The target is glyoxalase: MPRPSHFEMPVDDPARAESFYRDVFGWTVQSFDGAPSYYGMVTTGPDSEPGINGGFFKRSADSVTSVTVSVESIEETLEKITAAGGSVVLGKSPIPSMGWFATCKDTEGNTFGLFTEDTAAG

The starting minibinder is: SRLKREFERAVKFLVGVMGDIRRMVREGKTMYEIYKVIENHPEFQKLSEVEQRLVMYFFFFLMKILKKEQ

Modelled complex:
């Protein structure tokens, strides 16, 4: 069953956001703040528990939280998305040795990602 | 499109360092130690903000895959 497997969350103040999620939920963040930009790798729990990990990035313009859905077939999913009134932003694209990625919009204007693990991608 | 170009540049960088990342995982380096190497890589520093974010996003998926292989 297709389920979210990753999230990307914009933050305005990285230290403040890291403290909030650590204090409230115990999330840990390994941050990357070299030039030119900030990125925080967010671990929400151990791999042995249900849940998803994600990233914090510095907000630009009206950036919003988005998810990536793990799917068995990018092509079949893109067809379903289009038929249901969504749209494709970035079509099926390889990440060699890892899998396939795409970016879409739903009927509400939300952007989300798709990922299929496939070590033969290439 | 701009996003396609950004995606391709991020992937090109990641593929270029993937052997080093795999080696560091086999050596027992932590995710933090490995990303510090990525952060300091000259070619990473040439990437745009969006491209760097994509690299880090895919790095997270890569680490999950490599941990399963161990």
């Amino acid at each position: 069953m297709p389920r979210p497997s990753h999230f990307e969350m914009p933050v305005d103040d990285p230290a403040r956001a890291e403290s909030f999620y650590r204090d409230v939920f115990g999330w840990t963040v390994q941050s990357f703040d070299g030039a030119p930009s900030y990125y925080g790798m967010v671990t929400t729990g151990p791999d042995s528990e249900p849940g998803i990990n994600g990233g914090f990035f510095k907000r630009s313009a009206d950036s919003v939280t988005s998810v990536t859905v793990s799917v068995e077939s990018i092509e079949e999913t893109l067809e379903k998305i289009t038929a249901a009134g969504g749209s494709v932003v970035l079509g099926k694209s390889p990440i060699p040795s890892m899998g396939w990625f795409a970016t879409c919009k739903d009927t509400e204007g939300n952007t989300f990602g798709l990922f299929t693990e496939d070590t033969a991608a290439g | 499109s701009r996003l396609k170009r950004e995606f391709e540049r991020a992937v090109k960088f990641l593929v270029g360092v993937m052997g080093d990342i795999r080696r560091m995982v086999r050596e027992g380096k932590t995710m933090y130690e490995i990303y510090k190497v990525i952060e300091n890589h000259p070619e990473f520093q040439k990437l745009s903000e969006v491209e760097q974010r994509l690299v880090m996003y895919f790095f997270f998926f890569l680490m999950k895959i490599l941990k399963k292989e161990q």

Every structure and every effect on binding here is computed rather than measured.

## Round 1: E49I

We begin in the binder's fourth helix with E49I, and predicted affinity stays about the same. Glutamate rests against the target's Ser37, and so does isoleucine, which suggests that this contact has little need for a charge. We keep the starting design.

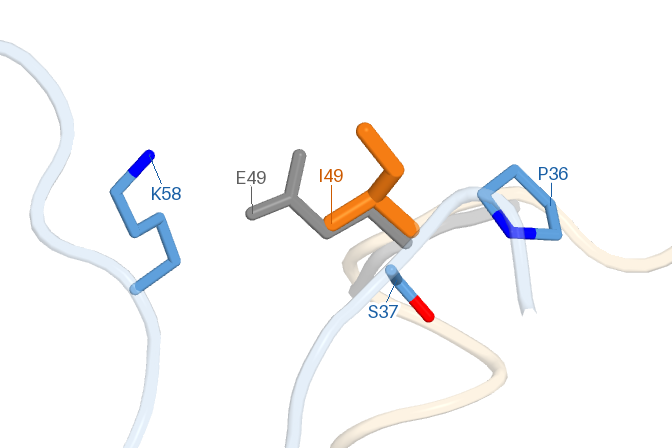
E49I, with the old side chain in gray, the new one in orange, and target residues Pro36, Ser37 and Lys58 in blue. Throughout, dashed lines are the polar contacts of just the one model drawn; the text follows the consensus of the predictions, so the two can differ.

## Round 2: N40L

Next is N40L, in the second helix, which is expected to enhance affinity. Neither asparagine nor leucine touches the target steadily in this comparison, so the contacts don't explain the gain. Leucine generally suits a helix better and may help the binder hold its shape. We carry it forward.

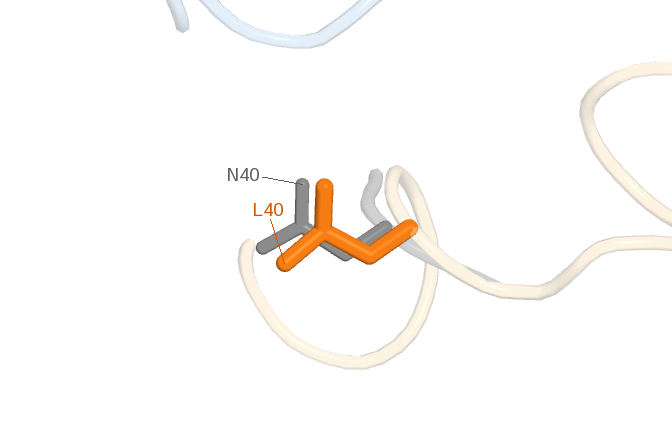
The N40L swap, with no target residue near enough to draw.

## Round 3: L62K

With L62K, in the fourth helix, predicted affinity is far lower. Leucine lies against the target's Met98. Lysine keeps that contact and adds a hydrogen bond to the backbone of neighboring Ser97, while the binder's Met18 loses touch with that serine. The likely problem is the cost of placing a charge in nonpolar surroundings, which a hydrogen bond may not repay. Leucine stays.

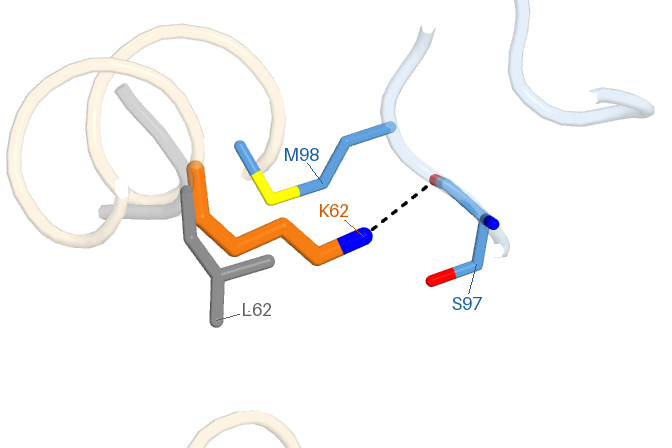
L62K beside the target's Ser97 and Met98.

## Round 4: F60M

On the same helix, F60M comes out far ahead in the prediction. Phenylalanine meets the target's His6, Met41 and Asn53, and methionine retains His6 and Met41. Elsewhere, the binder's Gln45 reaches target Pro36, its Ile65 reaches target Phe115, and its Lys64 hydrogen-bonds to the backbone of target Ser5, though some other contacts drop away. Perhaps a slimmer, flexible side chain lets the helix settle better against the target's strands. This becomes the best design so far.

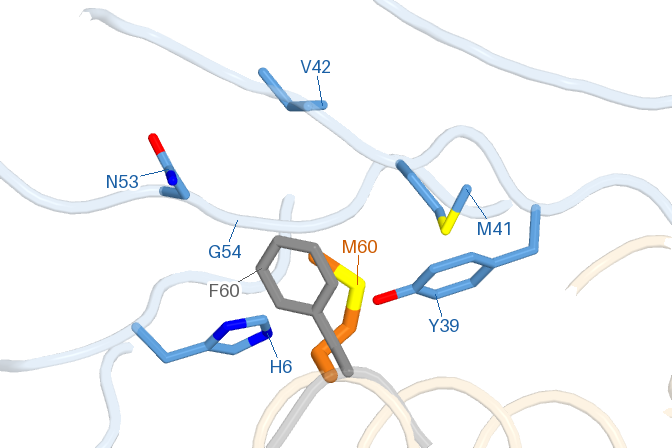
F60M among target residues including His6, Met41 and Asn53.

## Round 5: Y35H

Back in the second helix, Y35H leaves predicted affinity essentially unchanged. Both rings contact the target's Ser31, Phe32 and Met41, but histidine lacks tyrosine's hydrogen bonds to the target backbone at Phe32 and Tyr39. Covering this patch with a ring may matter more than making those bonds. We stay with tyrosine.

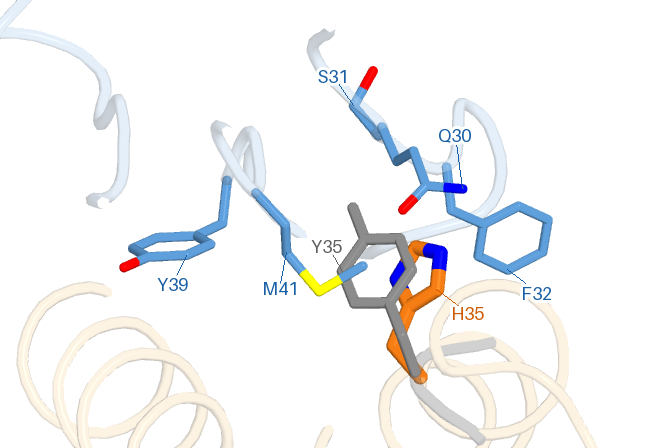
Y35H with the target's Ser31, Phe32, Tyr39 and Met41.

## Round 6: L62I

The swap L62I comes out level with the best design so far in the prediction. Isoleucine takes over leucine's contact with the target's Met98. Set beside the lysine result, this suggests that the position needs nonpolar character but tolerates a change in branching. Leucine remains.

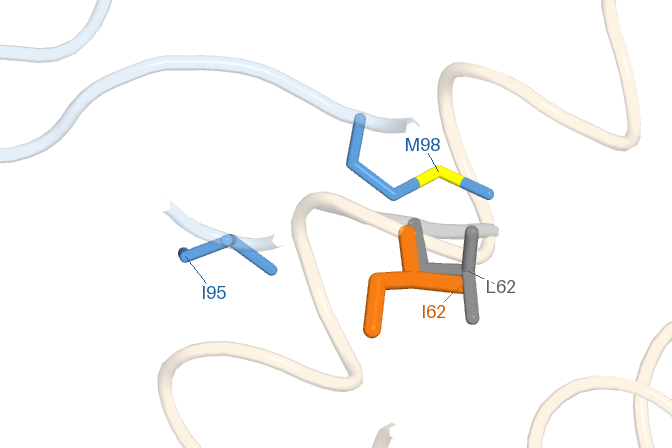
L62I near the target's Ile95 and Met98.

## Round 7: F7N

Now we move to the first helix for F7N, where predicted affinity holds roughly steady. Phenylalanine spreads across the target's Leu90, Ser93, Pro94, Ile95 and Phe101, whereas asparagine reaches only Leu90. The contacts don't explain why so much can go at no apparent cost, so a broad footprint alone is weak evidence of importance. We keep phenylalanine.

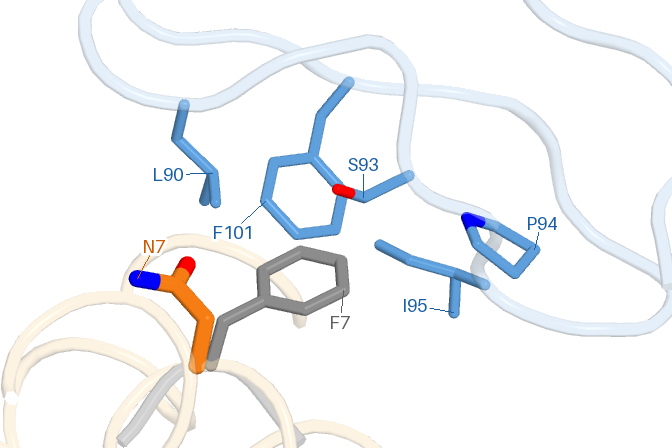
F7N facing target residues Leu90, Ser93, Pro94, Ile95 and Phe101.

## Round 8: E39D

Shortening an acidic side chain in the second helix, E39D is expected to have little effect on affinity. Aspartate touches the target's Phe32 and Ala35 just as glutamate does. With charge and partners preserved, the extra length seems dispensable. The swap is not carried forward.

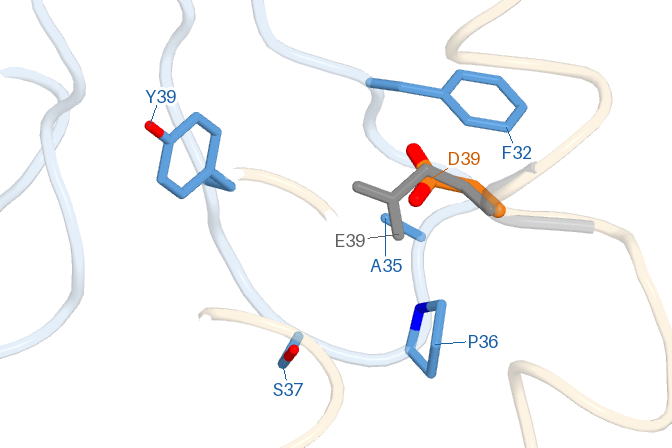
E39D alongside target residues including Phe32 and Ala35.

## Round 9: Y57M

Predicted affinity is higher with Y57M, in the fourth helix. Tyrosine sits against the target's His6, Glu8 and Phe101 and hydrogen-bonds to its Thr68. Methionine gives up the bond but keeps the other partners. Nearby, the binder's Phe59 now touches target Met41, and its Met60 touches target Gly54. An adaptable nonpolar chain may fit this surface better than a rigid ring. Methionine joins the best design so far.

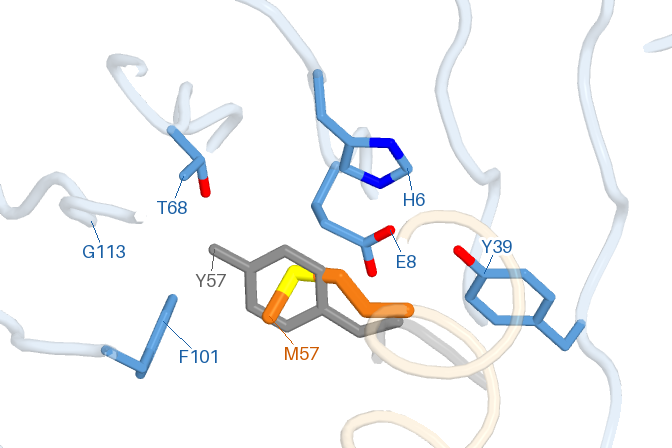
Y57M amid the target's His6, Glu8, Thr68 and Phe101.

## Round 10: I65L

Further along that helix, I65L makes no real difference to predicted affinity. Isoleucine contacts the target's Met98, Phe115 and Glu117, and leucine keeps all but Phe115. Either branched nonpolar side chain appears adequate, and we continue with isoleucine.

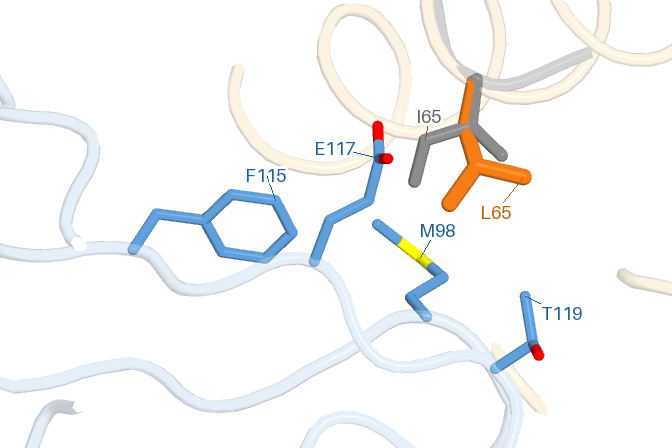
I65L next to target residues Met98, Phe115, Glu117 and Thr119.

## Round 11: F61L

Still in the fourth helix, F61L ends in a near tie in the prediction. Phenylalanine spans the target's His6, Thr68, Phe101 and Phe115, while the smaller leucine holds on to His6 and Phe115. That remaining packing may be enough, even without an aromatic ring. Phenylalanine stays in place.

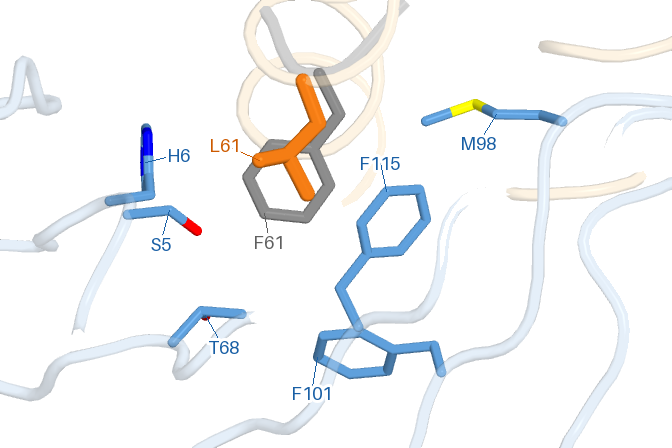
F61L with target residues including His6, Thr68, Phe101 and Phe115.

## Round 12: K68R

Near the binder's C-terminus, K68R is expected to leave affinity much as it is. Lysine forms a salt bridge with the target's Glu117, and arginine, also positive, does the same. That probably makes them interchangeable here. We retain lysine.

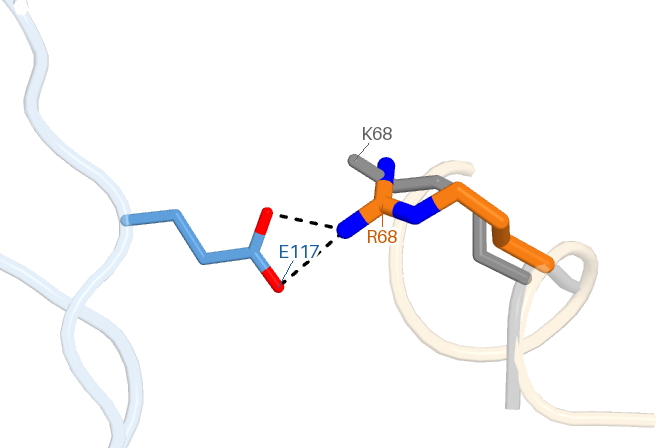
K68R opposite the target's Glu117.

## Round 13: M57N

We return to position 57 with M57N, which comes out behind in the prediction. Asparagine hydrogen-bonds to the target's His6 and still touches its Glu8, but lacks methionine's contact with target Phe101. The binder's Phe61 parts from that same ring. Notice that tyrosine and asparagine both offer a hydrogen bond here, and both trail methionine. A flexible, nonpolar fit seems to count for more, and we keep methionine.

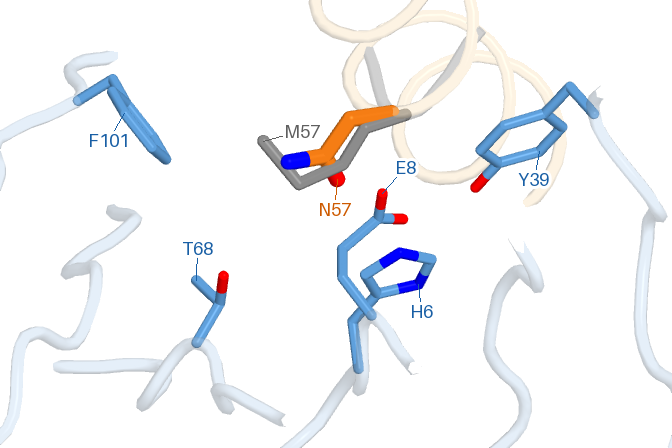
M57N near target residues His6, Glu8, Tyr39, Thr68 and Phe101.

## Round 14: F44Y

In the third helix, F44Y gives about the same predicted affinity. Either ring leans on the target's Pro36, and tyrosine's added hydroxyl finds no steady partner on the target, which may be why it adds nothing. We leave phenylalanine there.

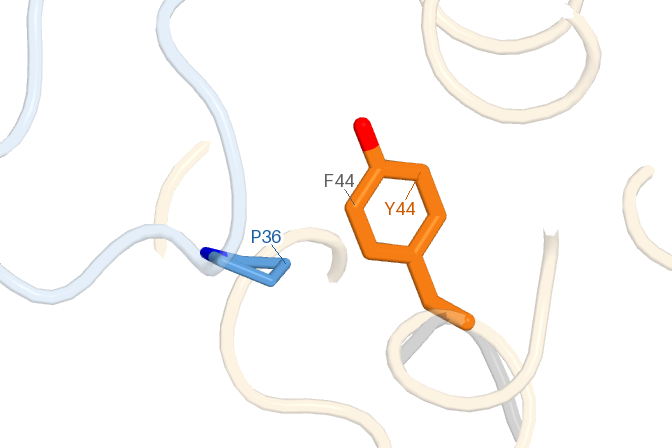
F44Y beside the target's Pro36.

## Round 15: V11M

The first-helix swap V11M is expected to reduce affinity. Valine and methionine both touch the target's Ile95, so the local contact doesn't account for the drop. Farther off, the binder's Leu3 picks up target Leu90 while its Ile65 loses target Phe115. The longer side chain might nudge the binder into a less favorable position. Valine is kept.

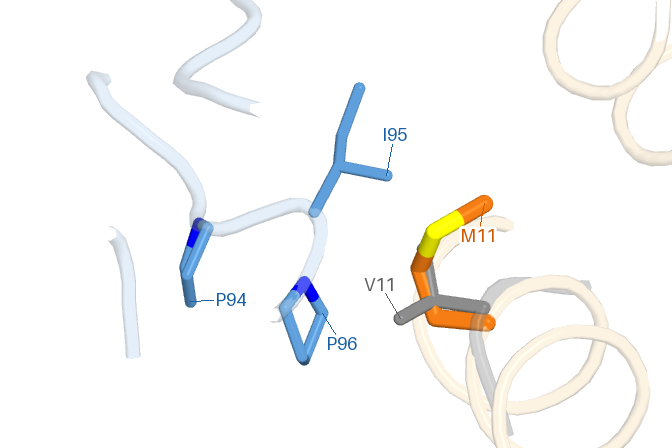
V11M by the target's Pro94, Ile95 and Pro96.

## Round 16: K68H

With K68H, predicted affinity hardly moves. Lysine's salt bridge to the target's Glu117 disappears, and histidine makes no lasting contact in its place. Since lysine, arginine and histidine all fare alike, the bridge probably contributes little, as is common for charge pairs exposed to water. We stay with lysine.

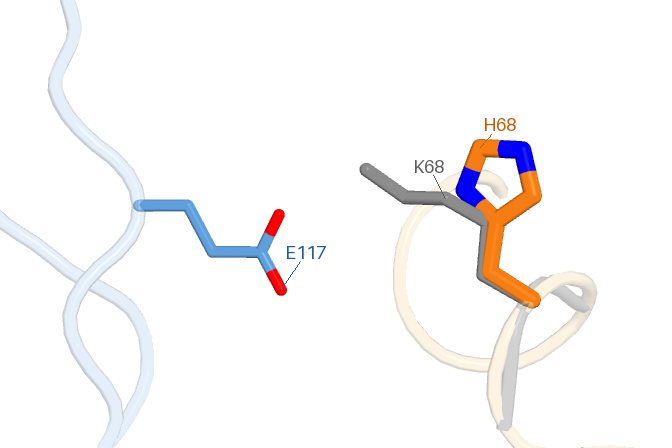
K68H and the target's Glu117.

## What this target wants

The best design overall carries N40L+Y57M+F60M. It comes out far ahead of the start in the prediction, and its interface is modelled with confidence.

Its sequence is: SRLKREFERAVKFLVGVMGDIRRMVREGKTMYEIYKVIELHPEFQKLSEVEQRLVMMFFMFLMKILKKEQ

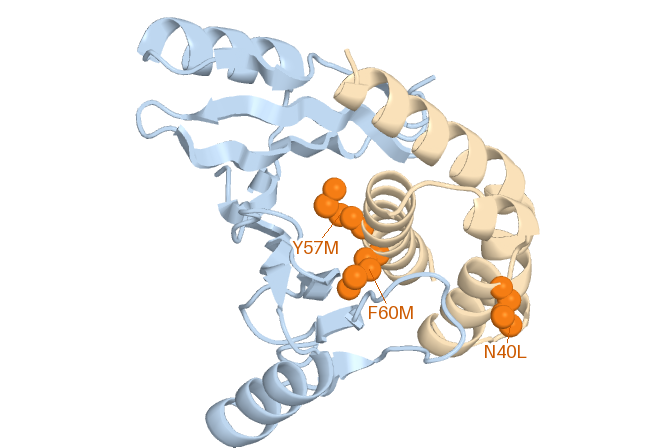
The whole final complex, with the target in pale blue, the binder in pale orange, and the side chains changed by N40L+Y57M+F60M as orange spheres.

The predictions favor a binder whose fourth helix lays nonpolar side chains across the target's strands. Methionine is preferred to the original aromatic ring both at binder position 60, facing the target's His6 and Met41, and at position 57, facing its His6, Glu8 and Phe101. Position 62 takes leucine or isoleucine against target Met98, and position 11 does better with compact valine than with methionine against target Ile95. Leucine is favored at position 40. It touches target Phe32 in the final model, although that contact is not steady when the swap first appears.

Around these positions, the predictions are more permissive. The binder's Tyr35 and Phe44 accept another ring, and its Phe61 and Ile65 each accept leucine. Positions 7, 39, 49 and 68 tolerate the swaps we have seen, though only one at a time was tested.

What the predictions disfavor is lysine at binder position 62 above all, along with a short polar side chain at 57 and a longer one at 11. At the heart of this interface, they favor a well-fitting nonpolar side chain even over one that adds a hydrogen bond.